# Designing a nanobody against the molybdopterin synthase sulfur carrier subunit

The target is the molybdopterin synthase sulfur carrier subunit from Dictyosteliales.

Target sequence: MSNQFKILLFAKVKEVIGKDSIFIDLPLDESTSFNLIRKLKHIYPQISSTLEVSLLAVNQEYISRDQDIKINSNDEIAIIPPVSGG

Starting nanobody, numbered sequentially along the chain: QVQLVESGGGLVQAGGSLRLSCAASESISSLYLVGWFRQAPGPEREFVATIIIDVDKTYYRNSVKGRFTISRDNAKNTVYLQMNNMKPEDTAVYYCAALKDSGDEDLPDISYWGQGTQVTVSS

The predicted pose of the binder on its target:
């Protein structure tokens, strides 16, 4: 049994993958933000380095990459592009 | 070359409100996103809020969601951060930042930063 997650994409990640959004399936007992990121890196290795520095948002709220949280199939999930330098 | 100029920082009492402005030197319609970041005393700069320009979607740090609102005015080439119900933990230098397409698929997107504006919340 699995959950399906819609992931919104922007900027370089959107350009590289070629889609505004993608769908990722996770087992019910593995529906967490850490497992989501791991699966994204597996399916799309070409964005792995960008994912390491990107922000993860769940329901318009930034989630720390150091914090593993439970995610639900109804959540709006987005990969927010990094802003570097400064 | 995009220049970003922040204004509106200052001293405010806890529970008060302040509005920051970020004026851009070119049309904000040409940018992927504009965002606000802050750096408190200490090593860490943290994300506050962003607006994804073409789809008008907004994203917030959890500690500010419901209190802060990012918005834009295309006619003025300005992005705002309305900060309500401010808390001492909001004290920081606030930076406006923008991301623009480099125009080259093989190059990373280009980041621009303002010089920052100090916000201090007294208890």
């Amino acid at each position: 049994m699995s959950n399906q997650f819609k992931i919104l994409l922007f900027a370089k990640v959107k350009e590289v993958i070629g889609k505004d959004s993608i769908f990722i399936d996770l087992p019910l007992d593995e529906s967490t933000s850490f497992n989501l990121i791991r699966k994204l890196k597996h399916i799309y290795p070409q964005i792995s380095s960008t994912l390491e520095v990107s922000l993860l948002a769940v329901n318009q709220e930034y989630i720390s990459r150091d914090q593993d949280i439970k995610i639900n199939s109804n959540d709006e999930i987005a990969i927010i592009p990094p802003v570097s330098g400064g | 070359q995009v220049q970003l100029v922040e204004s509106g920082g200052g001293l405010v009492q806890a529970g008060g409100s302040l509005r920051l402005s970020c004026a851009a030197s070119e049309s904000i319609s040409s940018l992927y996103l504009v965002g606000w970041f802050r750096q408190a005393p200490g090593p860490e700069r943290e994300f506050v809020a962003t607006i994804i320009i073409d789809v008008d979607k907004t994203y917030y740090r959890n500690s500010v969601k419901g209190r802060f609102t990012i918005s834009r005015d295309n006619a003025k080439n300005t992005v705002y951060l309305q900060m309500n119900n401010m808390k001492p933990e909001d004290t920081a230098v606030y930076y406006c930042a923008a991301l623009k397409d480099s125009g080259d698929e093989d190059l990373p997107d280009i980041s621009y930063w303002g010089q920052g504006t100090q916000v201090t919340v007294s208890s």

All structures and binding effects described here are predicted by computation, not measured in a laboratory.

## Trial 1: D109E

In the binder's CDR3, Asp109 forms a salt bridge with target Lys12 and hydrogen-bonds to its backbone. How does predicted binding shift, if at all, with D109E?

It hardly shifts, and the starting design remains the template for further replacements. Glutamate keeps the hydrogen bond and packing but loses the salt bridge, while binder Asp54 gains one with target Lys14. The two changes may offset each other.

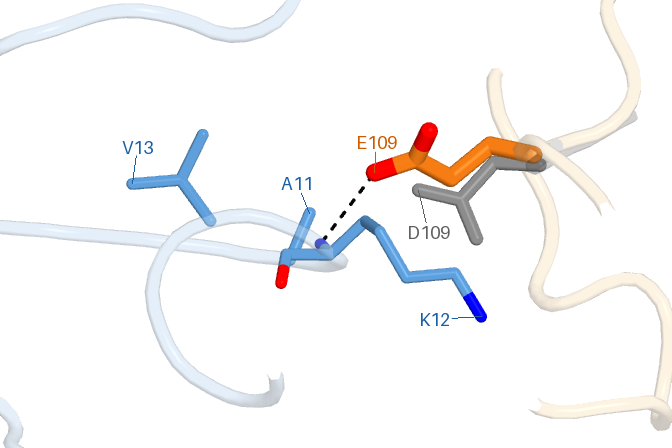
D109E beside target Ala11, Lys12 and Val13, with the old side chain gray, the new one orange and target residues blue. Throughout, dashed lines are the polar contacts of just the one model drawn; the text goes by what most predictions agree on, which may be fewer bonds.

## Trial 2: L107Y

Binder Leu107, also in CDR3, makes a backbone hydrogen bond with target Lys12. How does L107Y alter the modelled interaction?

It leaves it essentially unaltered, and the template stands. Tyrosine only grazes Lys12 and the hydrogen bond is gone, suggesting that this bond contributes little.

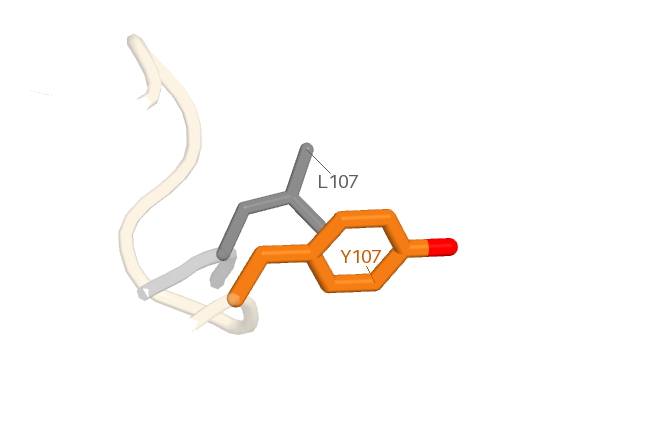
L107Y, with no target residue near enough to be drawn.

## Trial 3: E105R

The binder's CDR3 residue Glu105 just brushes target Lys12. Is the E105R variant predicted to bind more tightly than the template?

Yes, and it becomes the new template. Arginine only skims target Lys12 and Glu15, while binder Trp113 gains a hydrogen bond to the backbone of target Gly85. Removing a negative charge near Glu15 plausibly explains the gain.

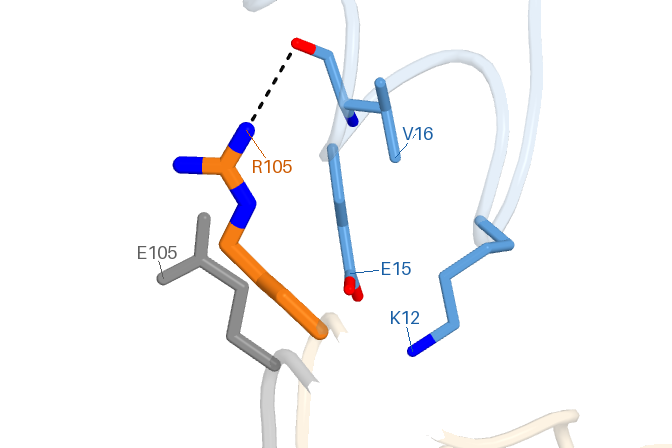
E105R with target Lys12, Glu15 and Val16.

## Trial 4: L33F and Y59W

Binder Leu33 in CDR1 rests on target Pro81, and Tyr59 in CDR2 nestles among target Phe10, Ala57, Gln60, Ala78 and Ile80. Should L33F with Y59W be kept or cut, or does it matter?

Cut; predicted binding worsens sharply, and no reliable complex emerges. Both replacements add bulk where the fit may already be close, but neither can be blamed individually.

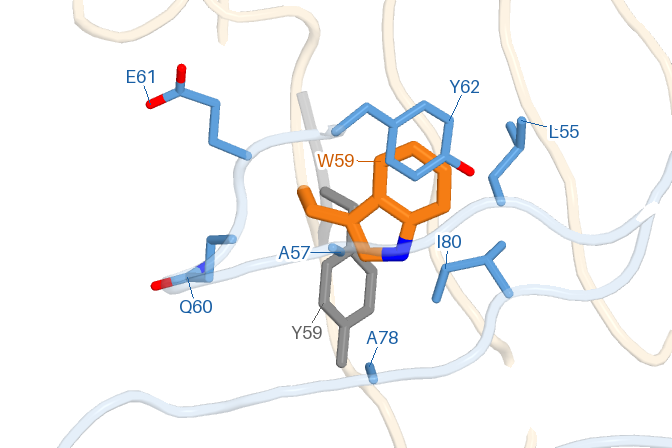
Y59W laid onto the earlier design's pose, among target residues including Ala57, Gln60, Ala78 and Ile80.

## Trial 5: Y32E

In the template's CDR1, Tyr32 lies against target Ala11. Which way, if any, does Y32E move predicted binding?

It moves upward, and Y32E joins the template. Glutamate still lies against Ala11, so the contacts do not explain the improvement. The ring, at least, appears unnecessary.

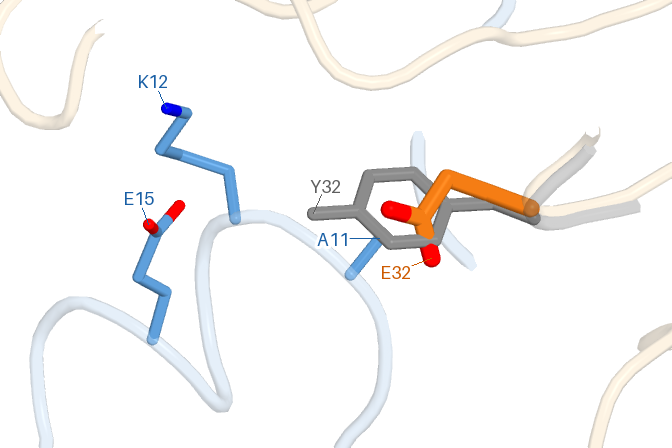
Y32E with target Ala11, Lys12 and Glu15.

## Trial 6: T50S

The binder's CDR2 residue Thr50 makes only glancing contact with target Ile80. What does T50S do to the computed interaction?

Very little, so threonine stays. Serine meets Ile80 just as lightly, and the missing methyl group probably does little work.

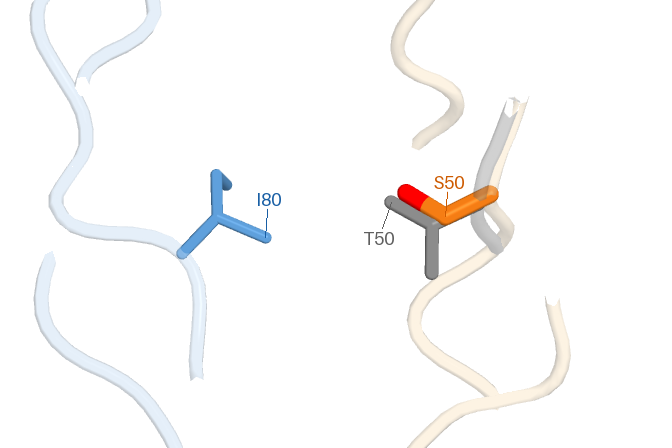
T50S next to target Ile80.

## Trial 7: D54H

Binder Asp54 in CDR2 forms a salt bridge with target Lys14. Does the D54H variant bind more tightly in the model?

No, about as tightly, and the template is unchanged. Histidine finds no lasting contact, and binder Asp109 also loses its bridge to target Lys12. Such bridges may be worth little because water solvates surface charges well.

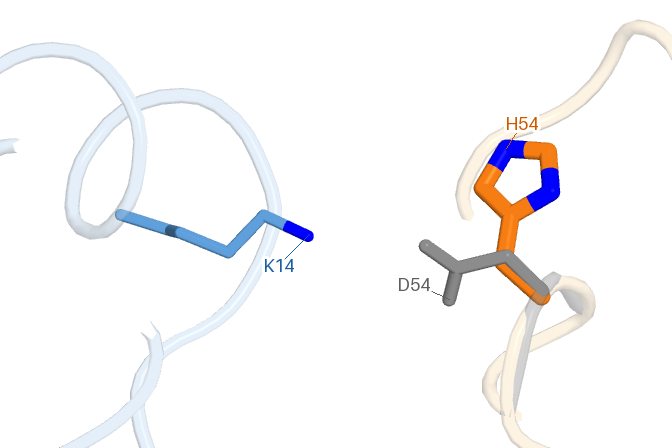
D54H near target Lys14.

## Trial 8: R105D

Binder Arg105 now leans on Glu15, in a target helix. What is the call on R105D: keep, cut or indifferent?

Cut; predicted binding worsens. Aspartate puts a negative charge beside Glu15, and binder Glu32 now sits close to that residue too. Repulsion is the likely cause, consistent with glutamate also faring worse than arginine at position 105.

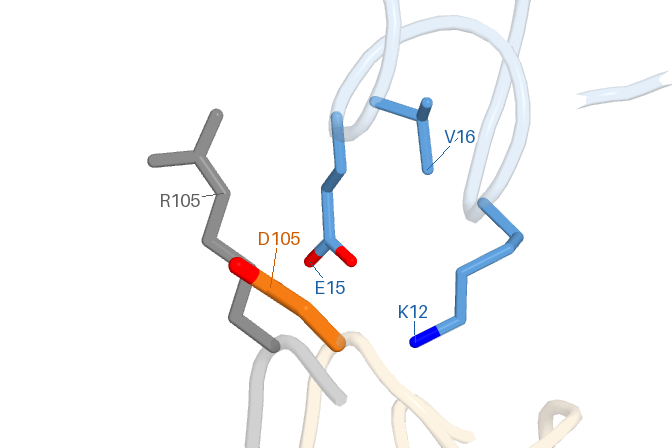
R105D with target Lys12, Glu15 and Val16.

## Trial 9: R105P and D106N

Beside Arg105, which contacts target Glu15, binder Asp106 has no consistent partner. Does predicted binding shift with R105P and D106N together?

Not appreciably, and neither is adopted. Proline lightly touches target Lys12 and Glu15, while asparagine remains unengaged. Unless the replacements compensate for each other, avoiding a negative charge at 105 seems to matter more than supplying a positive one.

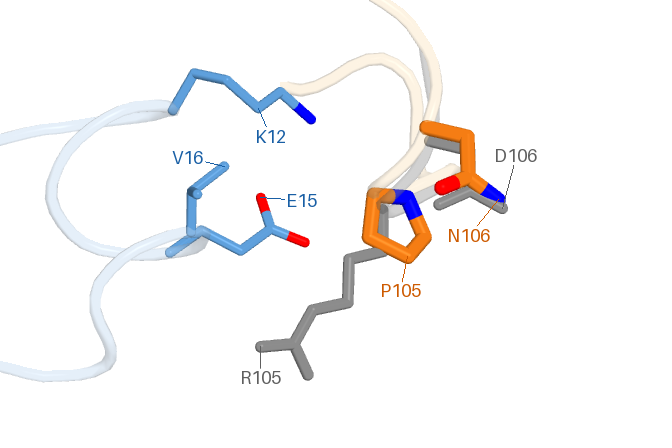
R105P and D106N with target Lys12, Glu15 and Val16.

## Trial 10: D101H and R105M

In the binder's CDR3, Asp101 holds its negative charge near target Glu15, the residue Arg105 lies against. How do D101H and R105M alter the predicted interaction?

It is enhanced, and both enter the template. His101 rests on Glu15 and hydrogen-bonds to it, while Met105 packs against Glu15 and makes a backbone hydrogen bond with target Lys12. Binder Asp104 loses its backbone hydrogen bond to Lys12, and Asp109 its salt bridge. Exchanging repulsion for a hydrogen bond is a plausible reason for the gain, though the credit belongs to the pair.

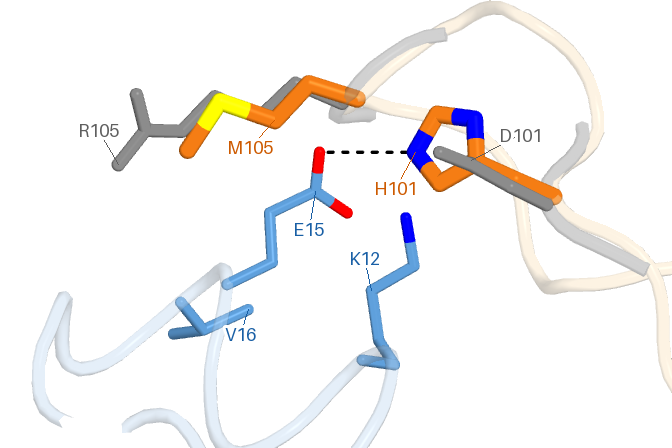
R105M and D101H with target Lys12, Glu15 and Val16.

## Trial 11: K57Y and A98V

Binder Lys57 in CDR2 lies across target Leu8 and Phe10 and forms a salt bridge with target Glu76. Binder Ala98 in CDR3 grazes target Val83. Is tighter binding expected with K57Y and A98V?

No, far weaker, with no dependable binding arrangement, so both are dropped. Tyrosine cannot reproduce lysine's flexible chain and charged tip, and valine may crowd the base of CDR3. Either could be responsible.

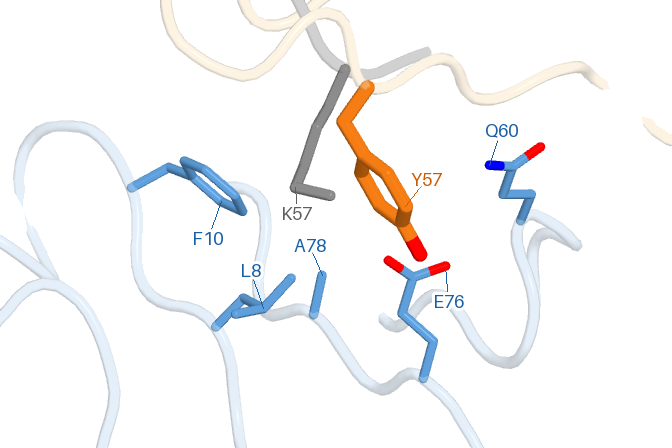
K57Y among target residues including Leu8, Phe10 and Glu76.

## Trial 12: V55Y

The binder's CDR2 residue Val55 sits against target Phe10. Is V55Y one to keep, one to cut, or a matter of indifference?

Indifferent; predicted binding is flat, and valine stays. Tyrosine retains Phe10, packs against target Asp20, and hydrogen-bonds to both Asp20 and target Lys14. However, binder Asp54 loses its bridge to Lys14 and binder Lys57 leaves target Leu8, so gains and losses may cancel.

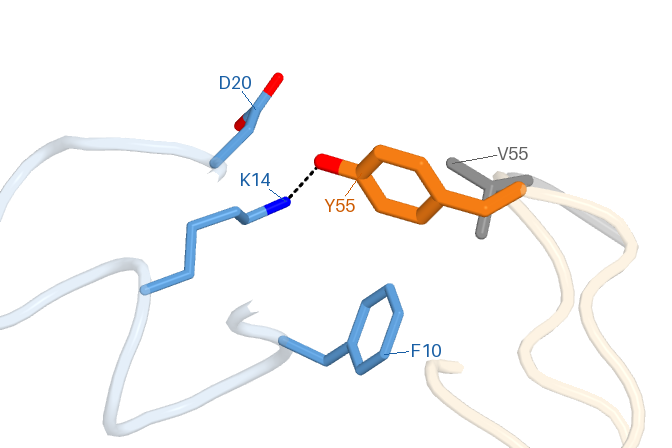
V55Y with target Phe10, Lys14 and Asp20.

## Trial 13: Y59L

Binder Tyr59 spans target Phe10 and Gln60 in loops and Ala57, Ala78 and Ile80 in strands. Where does Y59L take predicted binding?

Steeply downward; the model cannot place the binder with confidence, and tyrosine stays. This replacement comes alone, so it shows that position 59 matters. Leucine is hydrophobic but probably lacks the reach and flat face to cover this patch. The poor result of the pair containing Y59W fits a need for a particular shape rather than mere size.

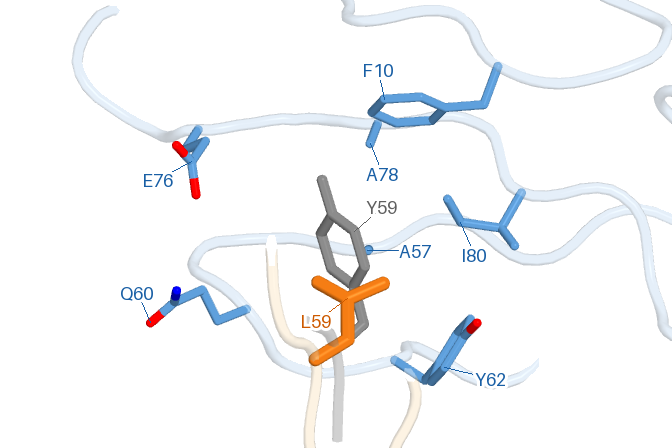
Y59L among target residues including Phe10, Ala57, Gln60, Ala78 and Ile80.

## Trial 14: I52W and D54W

In the binder's CDR2, Ile52 presses against target Phe10 and Asp54 pairs with target Lys14. How do I52W and D54W affect the modelled interaction?

It is greatly diminished, leaving no trustworthy complex, and the template stands. D54H gives up the same salt bridge at little cost, so crowding by one or both tryptophans is the likelier explanation.

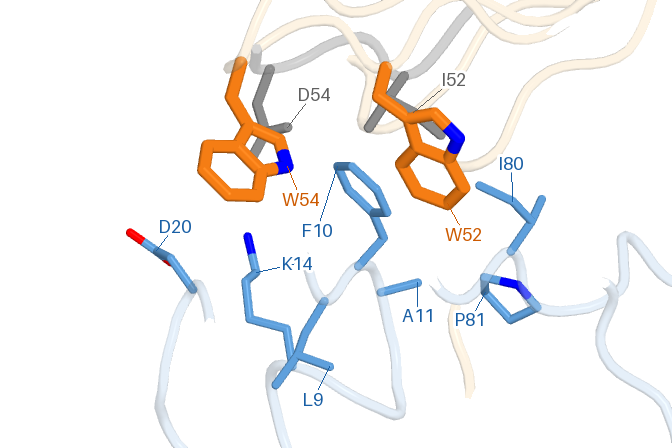
I52W and D54W among target residues including Phe10, Lys14, Ile80 and Pro81.

## Trial 15: L99Y and L107N

In the binder's CDR3, Leu99 rests on target Pro81 and Leu107 makes a backbone hydrogen bond with target Lys12. Do L99Y and L107N tighten predicted binding?

No, they weaken it greatly, the binder's position becomes uncertain, and neither is retained. Position 107 tolerates tyrosine in an earlier template, which casts some suspicion on the bulkier residue at 99. Still, a small polar asparagine at 107 could also unsettle the loop.

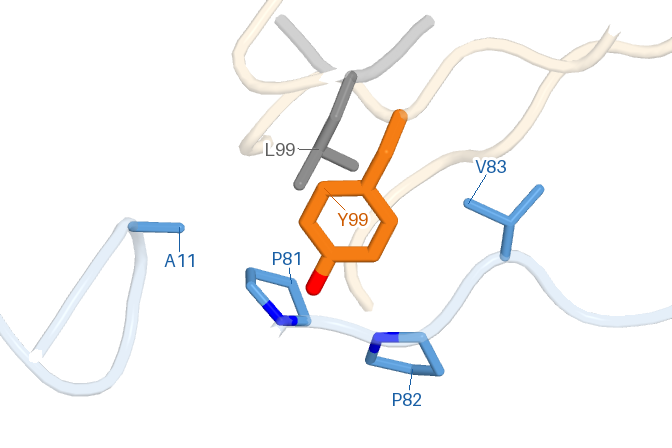
L99Y with target Ala11, Pro81, Pro82 and Val83.

## Trial 16: I52F and A97P

Binder Ile52 contacts target Phe10, while binder Ala97, at the start of CDR3, only brushes target Val83. Keep, cut or indifferent for I52F with A97P?

Cut; predicted binding falls steeply, and no convincing complex forms. Both variants with an aromatic residue at 52 fare badly, hinting at limited room, but each carries another replacement. Here proline, which lacks a backbone hydrogen-bond donor, could itself distort the base of CDR3.

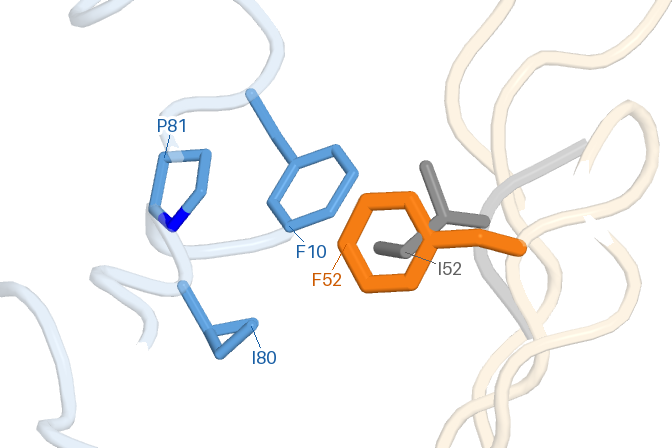
I52F with target Phe10, Ile80 and Pro81.

## The resulting design

The best design comes from trial 10 and carries Y32E, D101H and E105M, the last reached by way of arginine. It has a confidently modelled interface and is predicted to bind far better than the starting nanobody.

Final sequence: QVQLVESGGGLVQAGGSLRLSCAASESISSLELVGWFRQAPGPEREFVATIIIDVDKTYYRNSVKGRFTISRDNAKNTVYLQMNNMKPEDTAVYYCAALKHSGDMDLPDISYWGQGTQVTVSS

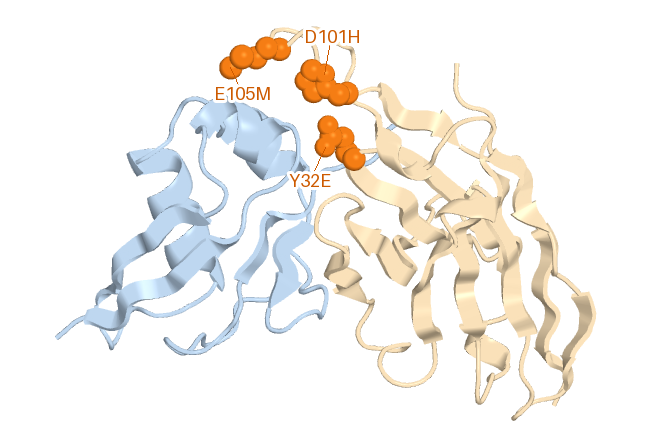
The whole final complex, with the target pale blue, the binder pale orange and side chains that differ from the start as orange spheres.

## What this target wants from a binder

The predictions favor preserving a closely fitted, largely hydrophobic center. The clearest requirement is binder Tyr59, whose ring covers the patch around target Ala57, Ala78 and Ile80. They also favor retaining aliphatic Ile52 against target Phe10, Leu33 and Leu99 against target Pro81, and Lys57 reaching target Glu76, although these are changed only in pairs.

The binder's framework supplies further contacts that no trial tests. Phe47 meets target Leu55 and Tyr62, while Tyr60 pairs its backbone with target Gln60 and Tyr62. Phe37, Arg45 and Trp113 hold the target's tail, from Val83 to Gly86.

The gains come near the target's Ala11 and Glu15. There the predictions favor histidine at binder position 101 together with methionine at 105, and a non-acidic residue at 105 generally. Glutamate at 32 is also favored, so acids are not unwelcome everywhere. Binder positions 50, 54, 55, 107 and 109 each tolerate a replacement without benefit. The changes to avoid are an acid at 105, leucine at 59 and, more tentatively, extra bulk in the center or proline at the base of CDR3.